Nanobody mutations against a UPF0102 protein

The nanobody covers one face of a helix and the neighbouring C-terminal strand of UPF0102 protein UY33_C0036G0012, from Candidatus Amesbacteria. This surface mixes hydrophobic side chains, charged ones and exposed backbone. All structures and binding effects here are predictions and may be mistaken.

Target sequence: MKVFNREVGRRGEEIAAGFLQRKGYELVLRNYSTRYGEIDLICRGNGVIVFVEVKAKKGLKFGRPEEMFTRYKLEKVKRMATVYLEGRDVPCRIDMVAVVLDEFNRPVEIKHYQNVT

Starting nanobody: EVQLVESGGGLVRAGGSLRLSCAASLRSRSLDDFAVGWFRQDPGKEREFVAAILIALDITSYPDSVKGRFTISKDNARNAVYLQMNNLKPEDTAVYYCAVSEQLSREPGDYLYWGQGTQVTVSS

Backbone model:
């Protein structure tokens, strides 16, 4: 269900952005997209550019959201990070935020995994 | 660096209520930096998630087994978190622990500091 999946994804990204901002991260961009791919969130924390992949699910019946972040997806995020940086030599890393939602799209778990490379 | 003390446990009849308290002592950080969770455990069993609150965002999480009966809340002035337990059942009998994490999580392994526990016994 394309529309349903997009709504869960958008809600997960909203929650992840708020969680990271409360932890002191600066939100630089949301949904950075080119014809080569996309990155869900780009943040800055302690002088480091942080590329964030957000994975969200309703409940855990069909596994955990962490399981959606495959090796293939990580390599895609790495390529998009390179596109964003345009050759700049700055500290950066890739993080994941996993969000579990209830039936009413309220967050019941939020987990931040740093440096998932 | 964080010390937690639970209180408010005791013996209660089925259908009754108890309010547990988790008092936090923190050296250099605010309770706002954490999620506080409640877990319960019977002897020889794994710790079971009961409730959590992500303090700064006031986001709460409950499993289906206690939803509608238990309410987690915070008191920032006292650096305390409460678990209001209503309509108690014999299966709620356990030692109840509070714990803190930097994440909103239902997994005991994600919690950094734990209290000593308080006994809750629900009789028929």
């Amino acid at each position: 269900m394309k529309v349903f999946n997009r709504e869960v994804g958008r809600r997960g990204e909203e929650i992840a952005a708020g969680f990271l901002q409360r932890k002191g991260y600066e939100l630089v961009l949301r949904n950075y997209s080119t014809r080569y791919g996309e990155i869900d969130l780009i943040c800055r924390g302690n002088g480091v550019i942080v590329f964030v992949e957000v994975k969200a699910k309703k409940g855990l019946k069909f596994g955990r959201p962490e399981e959606m972040f495959t090796r293939y997806k990580l390599e895609k995020v790495k390529r998009m990070a390179t596109v964003y940086l345009e050759g700049r030599d700055v500290p950066c890393r890739i993080d994941m935020v996993a969000v579990v939602l209830d039936e009413f799209n309220r967050p019941v778990e939020i987990k931040h995994y740093q440096n998932v490379t | 660096e964080v010390q937690l003390v639970e209180s408010g446990g005791g013996l209660v009849r089925a259908g009754g209520s108890l309010r547990l308290s988790c008092a936090a002592s923190l050296r250099s950080r605010s309770l706002d930096d954490f999620a506080v969770g409640w877990f319960r455990q019977d002897p020889g069993k794994e710790r079971e998630f009961v409730a959590a609150i992500l303090i700064a965002l006031d986001i709460t999480s409950y499993p289906d087994s206690v939803k509608g009966r238990f309410t987690i809340s915070k008191d920032n002035a006292r650096n305390a978190v409460y678990l209001q337990m209503n309509n108690l059942k014999p299966e709620d009998t356990a030692v109840y622990y509070c714990a803190v994490s930097e994440q909103l999580s239902r997994e005991p392994g994600d919690y950094l500091y734990w209290g000593q526990g308080t006994q809750v016994t629900v009789s028929s």

Numbering is sequential along each chain, with no antibody scheme applied. Residues belong to the nanobody unless marked as the target's. Each mutant is made from, and compared with, the incumbent, the best design so far.

Q103K changes a CDR3 glutamine that lies against target K111 and hydrogen-bonds to the backbone of target H112. It is predicted to be strongly deleterious. The complex cannot be modelled reliably, so the new contacts are unknown. Lysine may lose the hydrogen bond while placing a positive charge beside the target's own.

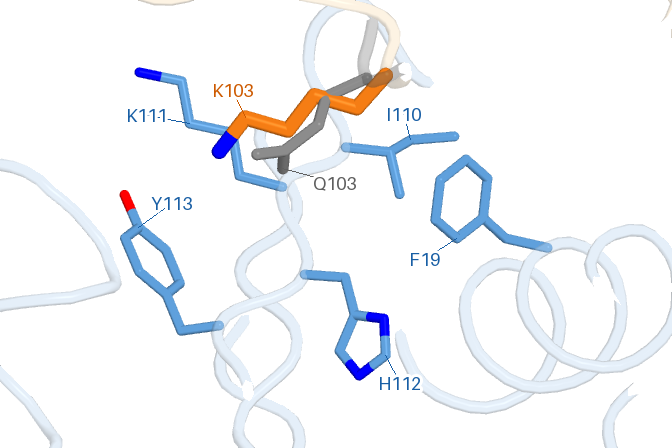
Q103K overlaid on the incumbent's pose near target K111 and H112, with the old side chain gray, the new one orange and target residues blue. Only one of the repeated predictions is pictured each time, with dashes for its possible hydrogen bonds; the text counts only contacts that most of the models share.

S61R+E102F+S105E alters three small or polar residues. In CDR2, S61 rests on target V108 and hydrogen-bonds to its backbone, while in CDR3, E102 grazes target F19 and S105 grazes target E109 and K111. The combination is predicted to be strongly deleterious and yields no dependable pose. Arginine may not fit the serine's space, but any of the three could be responsible.

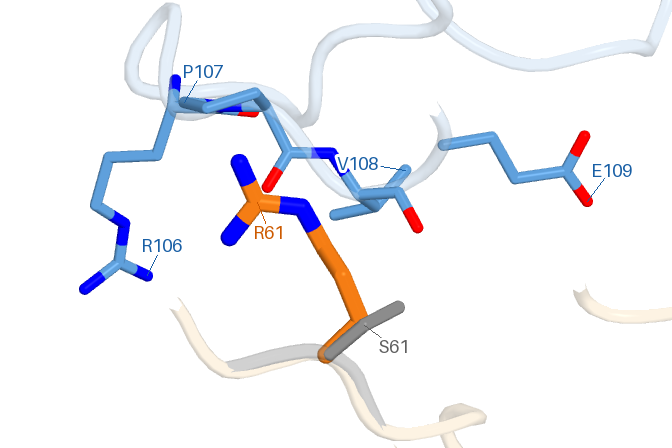
S61R superimposed on the incumbent's pose, beside target P107 and V108.

L57F+I59Y+L104F puts rings in place of aliphatic side chains. L57 and I59 of CDR2 touch target R22 and P107, respectively. L104 of CDR3 lies along target V108, E109 and I110, its backbone hydrogen-bonded to that of target I110. Together the mutations are predicted to be highly deleterious. The binding mode becomes uncertain, and the loss cannot be assigned to any one ring.

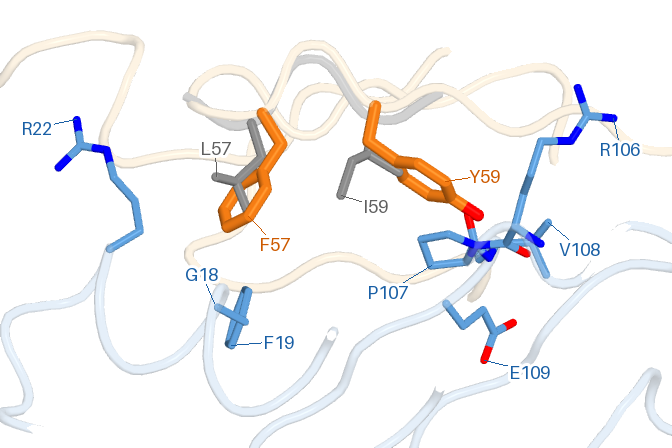
L57F and I59Y placed on the incumbent's pose, near target F19, R22 and P107.

L57Y changes only the leucine that meets target R22 on the helix. It is predicted to be deleterious, with no well-defined complex. Rings often stack well on arginine, but the loop as it stands may not present this one suitably.

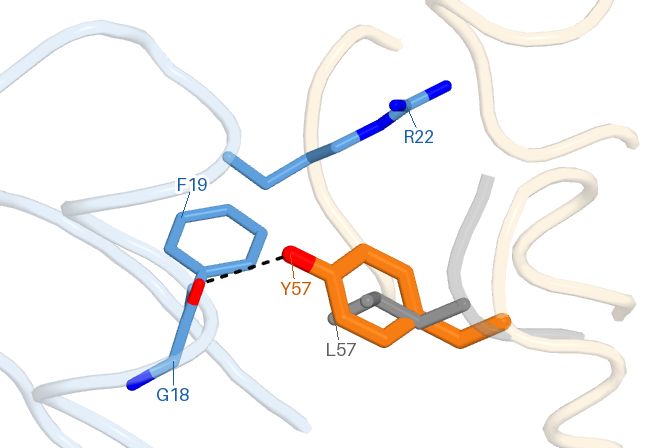
L57Y with target G18, F19 and R22.

D110R reverses the charge of the CDR3 aspartate that forms a salt bridge with target K111. The swap is predicted to be severely deleterious. No trustworthy pose emerges, probably because an attraction has become a repulsion.

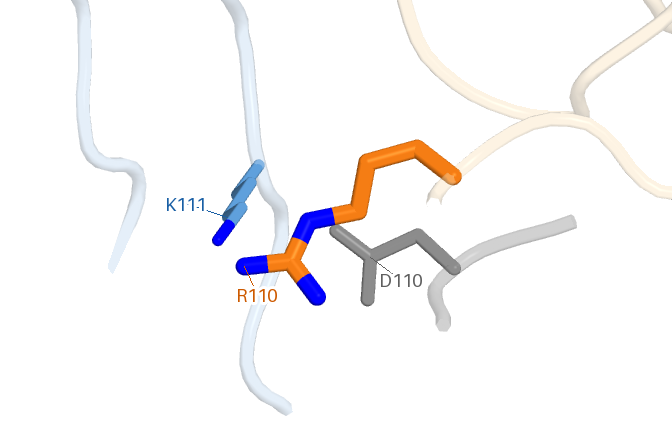
D110R next to target K111.

L104I replaces the leucine lying along target V108 to I110 with its isomer. This is predicted to be strongly deleterious, and the docking is unresolved. Size and hydrophobicity hardly change, so shape is the likely cause: isoleucine branches right next to the backbone.

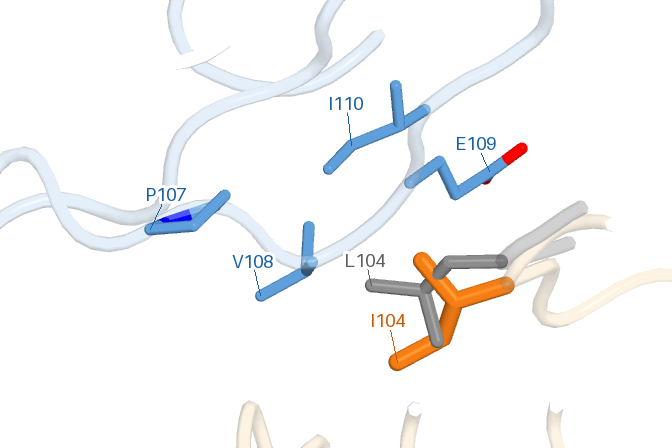
L104I beside target V108, E109 and I110.

L104M puts an unbranched, flexible side chain against the same stretch of strand. It too is predicted to be highly deleterious, with no settled pose. Methionine may be too slender and mobile to reproduce leucine's packing.

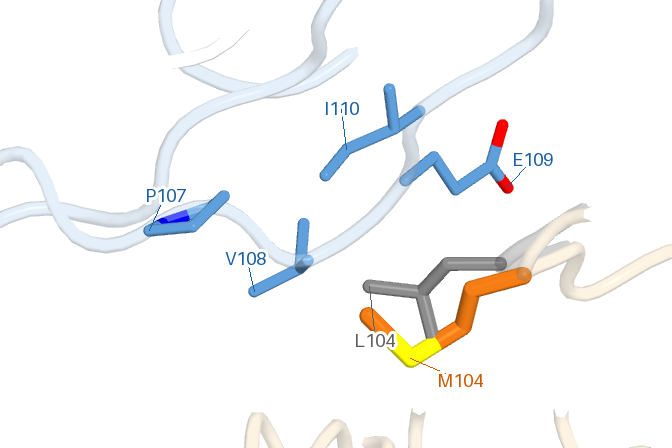
L104M overlaid on the incumbent's pose along target P107 to I110.

L104T makes that strand-facing residue smaller and more polar. The effect is predicted to be strongly deleterious, and the interface cannot be placed with confidence. Threonine shares isoleucine's early branch and offers less hydrophobic surface, either of which could matter.

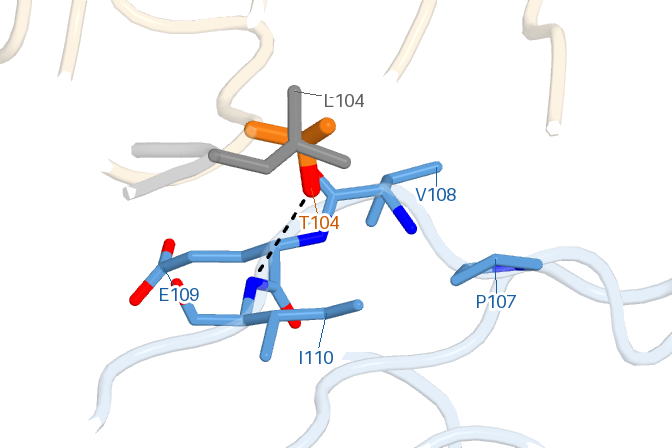
L104T with target V108, E109 and I110.

D32S+L57F+E107D spans all three loops. D32 of CDR1 only brushes target R22, L57 leans on that same arginine, and E107 of CDR3 sits near the like-charged target E109. The mutant is predicted to be deleterious. Its contacts are uncertain and the cause is unclear, though aspartate does keep the unfavorable negative charge at 107.

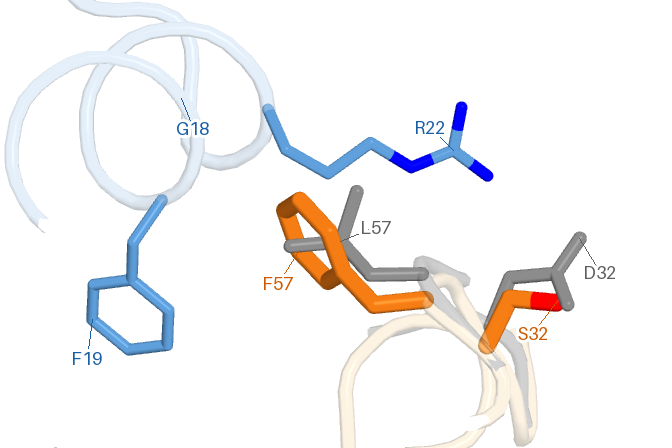
L57F and D32S near target G18, F19 and R22.

R106H changes a CDR3 arginine that lies over target V108 and E109. It is predicted to be neutral, and the incumbent stays. Histidine still touches target E109, hydrogen-bonds to it through its own backbone, and also bonds to the backbone of target V108. These bonds may offset what arginine supplied, which suggests a full positive charge is dispensable here.

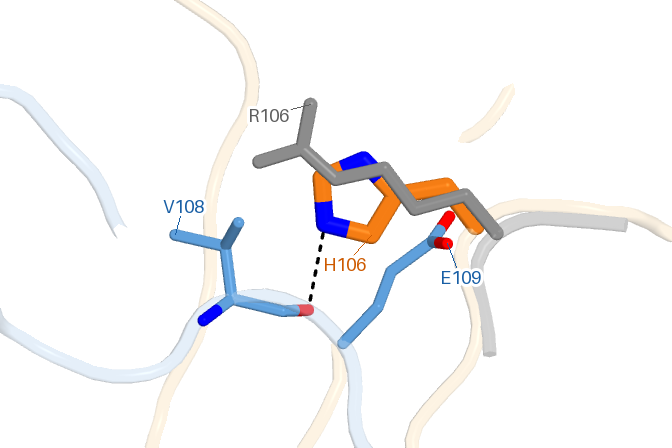
R106H beside target V108 and E109.

R106D places an acid at that same site over target V108 and E109. It is predicted to be severely deleterious. The model finds no convincing arrangement, plausibly because aspartate repels target E109.

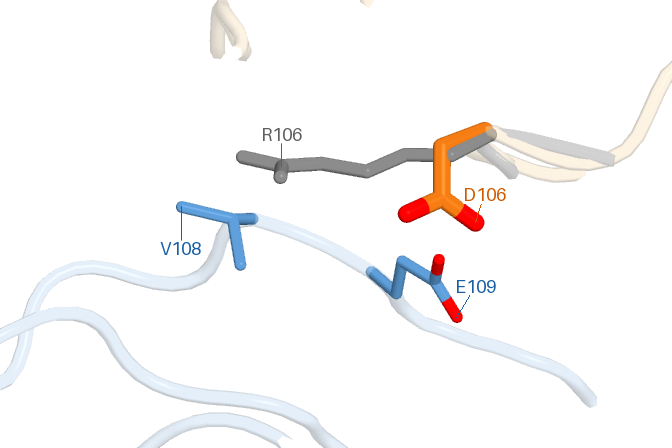
R106D superimposed on the incumbent's pose, near target V108 and E109.

D32S+A56M+D110P changes D32, at the fringe of target R22, the CDR2 residue A56, which sits against that arginine, and D110, the partner of target K111. The set is predicted to be strongly deleterious and leaves the pose in doubt. Proline cannot keep the salt bridge and methionine may crowd the helix, but their effects are not separated.

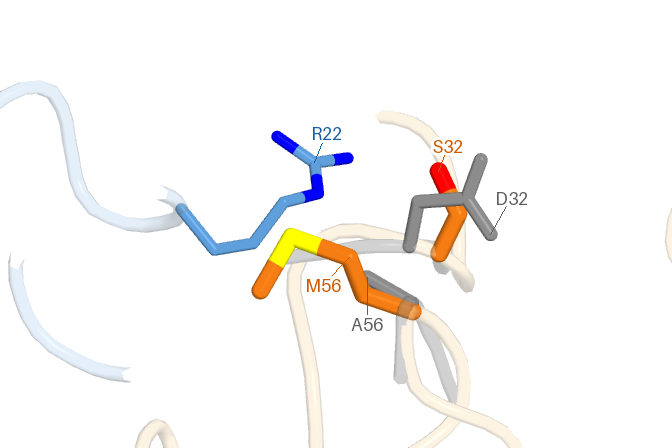
A56M and D32S placed on the incumbent's pose around target R22.

S105E+R106M+E107Y rewrites consecutive CDR3 residues. S105 skims target E109 and K111, R106 covers target V108 and E109, and E107 is close to target E109. The result is predicted to be highly deleterious, with no reliable complex. One possibility is that a new acid and the loss of arginine outweigh any relief of repulsion at 107.

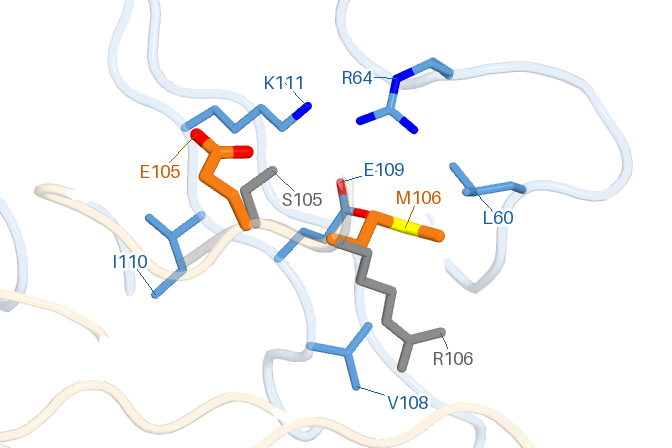
R106M and S105E overlaid on the incumbent's pose, near target V108, E109 and K111.

I59A+S61W+Q103T changes the contact with target P107 and the side chains that hydrogen-bond to the backbone of target V108 and H112, respectively. It is predicted to be strongly deleterious. No clear binding mode remains. Alanine offers less packing, tryptophan is far bulkier than serine, and threonine may fall short of glutamine's reach, so several causes are plausible.

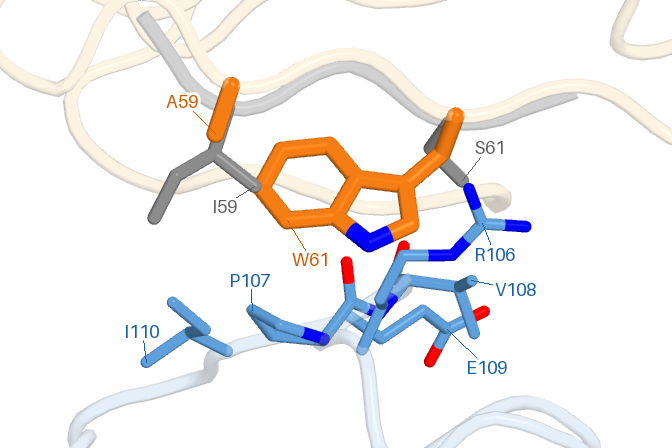
S61W and I59A superimposed on the incumbent's pose, near target P107 and V108.

L104F, on its own, puts a ring where leucine meets target V108, E109 and I110. It is predicted to be beneficial and becomes the incumbent. Phenylalanine keeps those contacts and the backbone pairing with target I110, and the backbone of R106 gains a hydrogen bond to target E109. Like leucine, and unlike isoleucine, methionine or threonine, it branches at the gamma carbon, so it may keep a suitable shape while covering more surface.

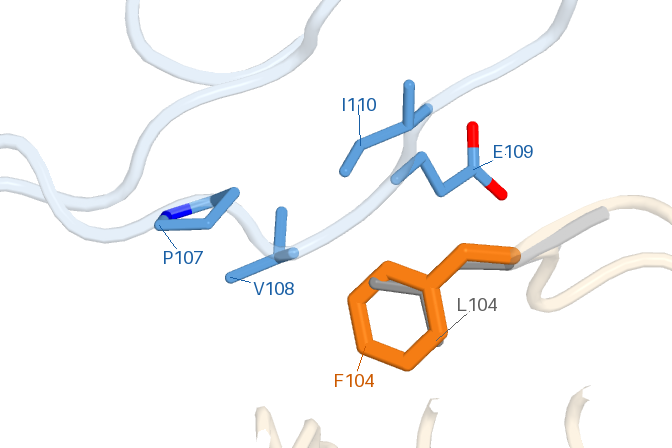
L104F beside target P107 to I110.

L57W+S61Y+F104L enlarges the residues touching target R22 and V108, and returns the phenylalanine on the strand to leucine. Against the new incumbent it is predicted to be strongly deleterious, with an indeterminate pose. The reversion gives up a modelled gain, and this is another unfavorable mutant with a bulky residue at 61, although that position is never changed alone.

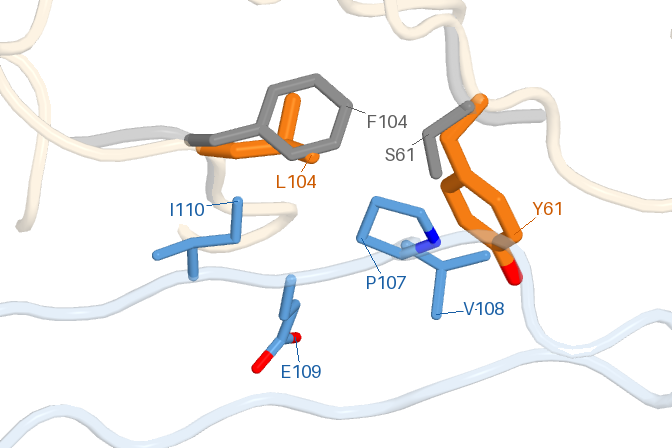
F104L and S61Y with target P107, V108, E109 and I110.

L57F+D58G+I59Y changes a run of CDR2 in which L57 touches target R22, D58 has no lasting target contact, and I59 touches target P107. It is predicted to be strongly beneficial and becomes the incumbent, with F104 retained. F57 spreads across target G18, F19 and R22, Y59 reaches target I110 as well as P107, and D33 of CDR1 gains a salt bridge with target R22. Like charges are no longer close between K67 and target R106, or between E107 and target E109, while the nanobody's R106 loses its backbone bond to target E109.

G58 makes no lasting contact either, yet it is all that separates this design from the highly deleterious L57F+I59Y+L104F. Contacts at 58 do not explain the difference. Glycine may let the loop bend so that both rings can settle, or removing the charge may help.

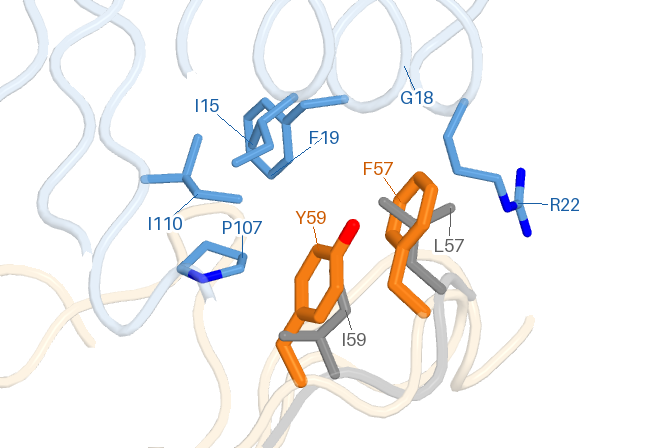
L57F and I59Y with target G18, F19, R22, P107 and I110.

The best design overall is L57F+D58G+I59Y+L104F. It is predicted to bind far better than the starting nanobody, and its interface is modelled with confidence.

Final nanobody: EVQLVESGGGLVRAGGSLRLSCAASLRSRSLDDFAVGWFRQDPGKEREFVAAILIAFGYTSYPDSVKGRFTISKDNARNAVYLQMNNLKPEDTAVYYCAVSEQFSREPGDYLYWGQGTQVTVSS

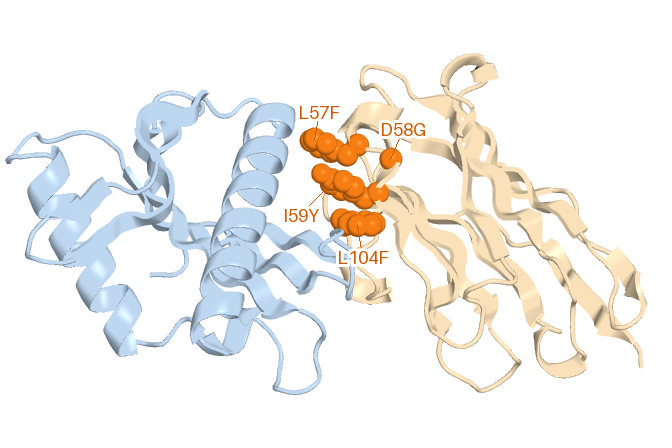
The final complex, with the target pale blue, the nanobody pale orange and the side chains that differ from the start as orange spheres.

On the target's strand, the predictions favor backbone hydrogen bonds supported by well-shaped side chains. Position 104 pairs with target I110 and does best as phenylalanine, followed by leucine. Small S61 and the amide of Q103 bond to the backbone of target V108 and H112, and acidic D110 pairs with target K111. Position 106 accepts arginine or histidine. Around the helix and target P107, the predictions favor rings at 57 and 59 when accompanied by glycine at 58, with L54 on target F19, and A56 and acidic D33 at target R22.

They disfavor positive charges at 103 or 110, an acid at 106, and isoleucine, methionine or threonine at 104. Bulky residues at 61, and rings at 57 with D58 still in place, also appear only in mutants predicted to be deleterious, though most of that evidence comes from combined mutations.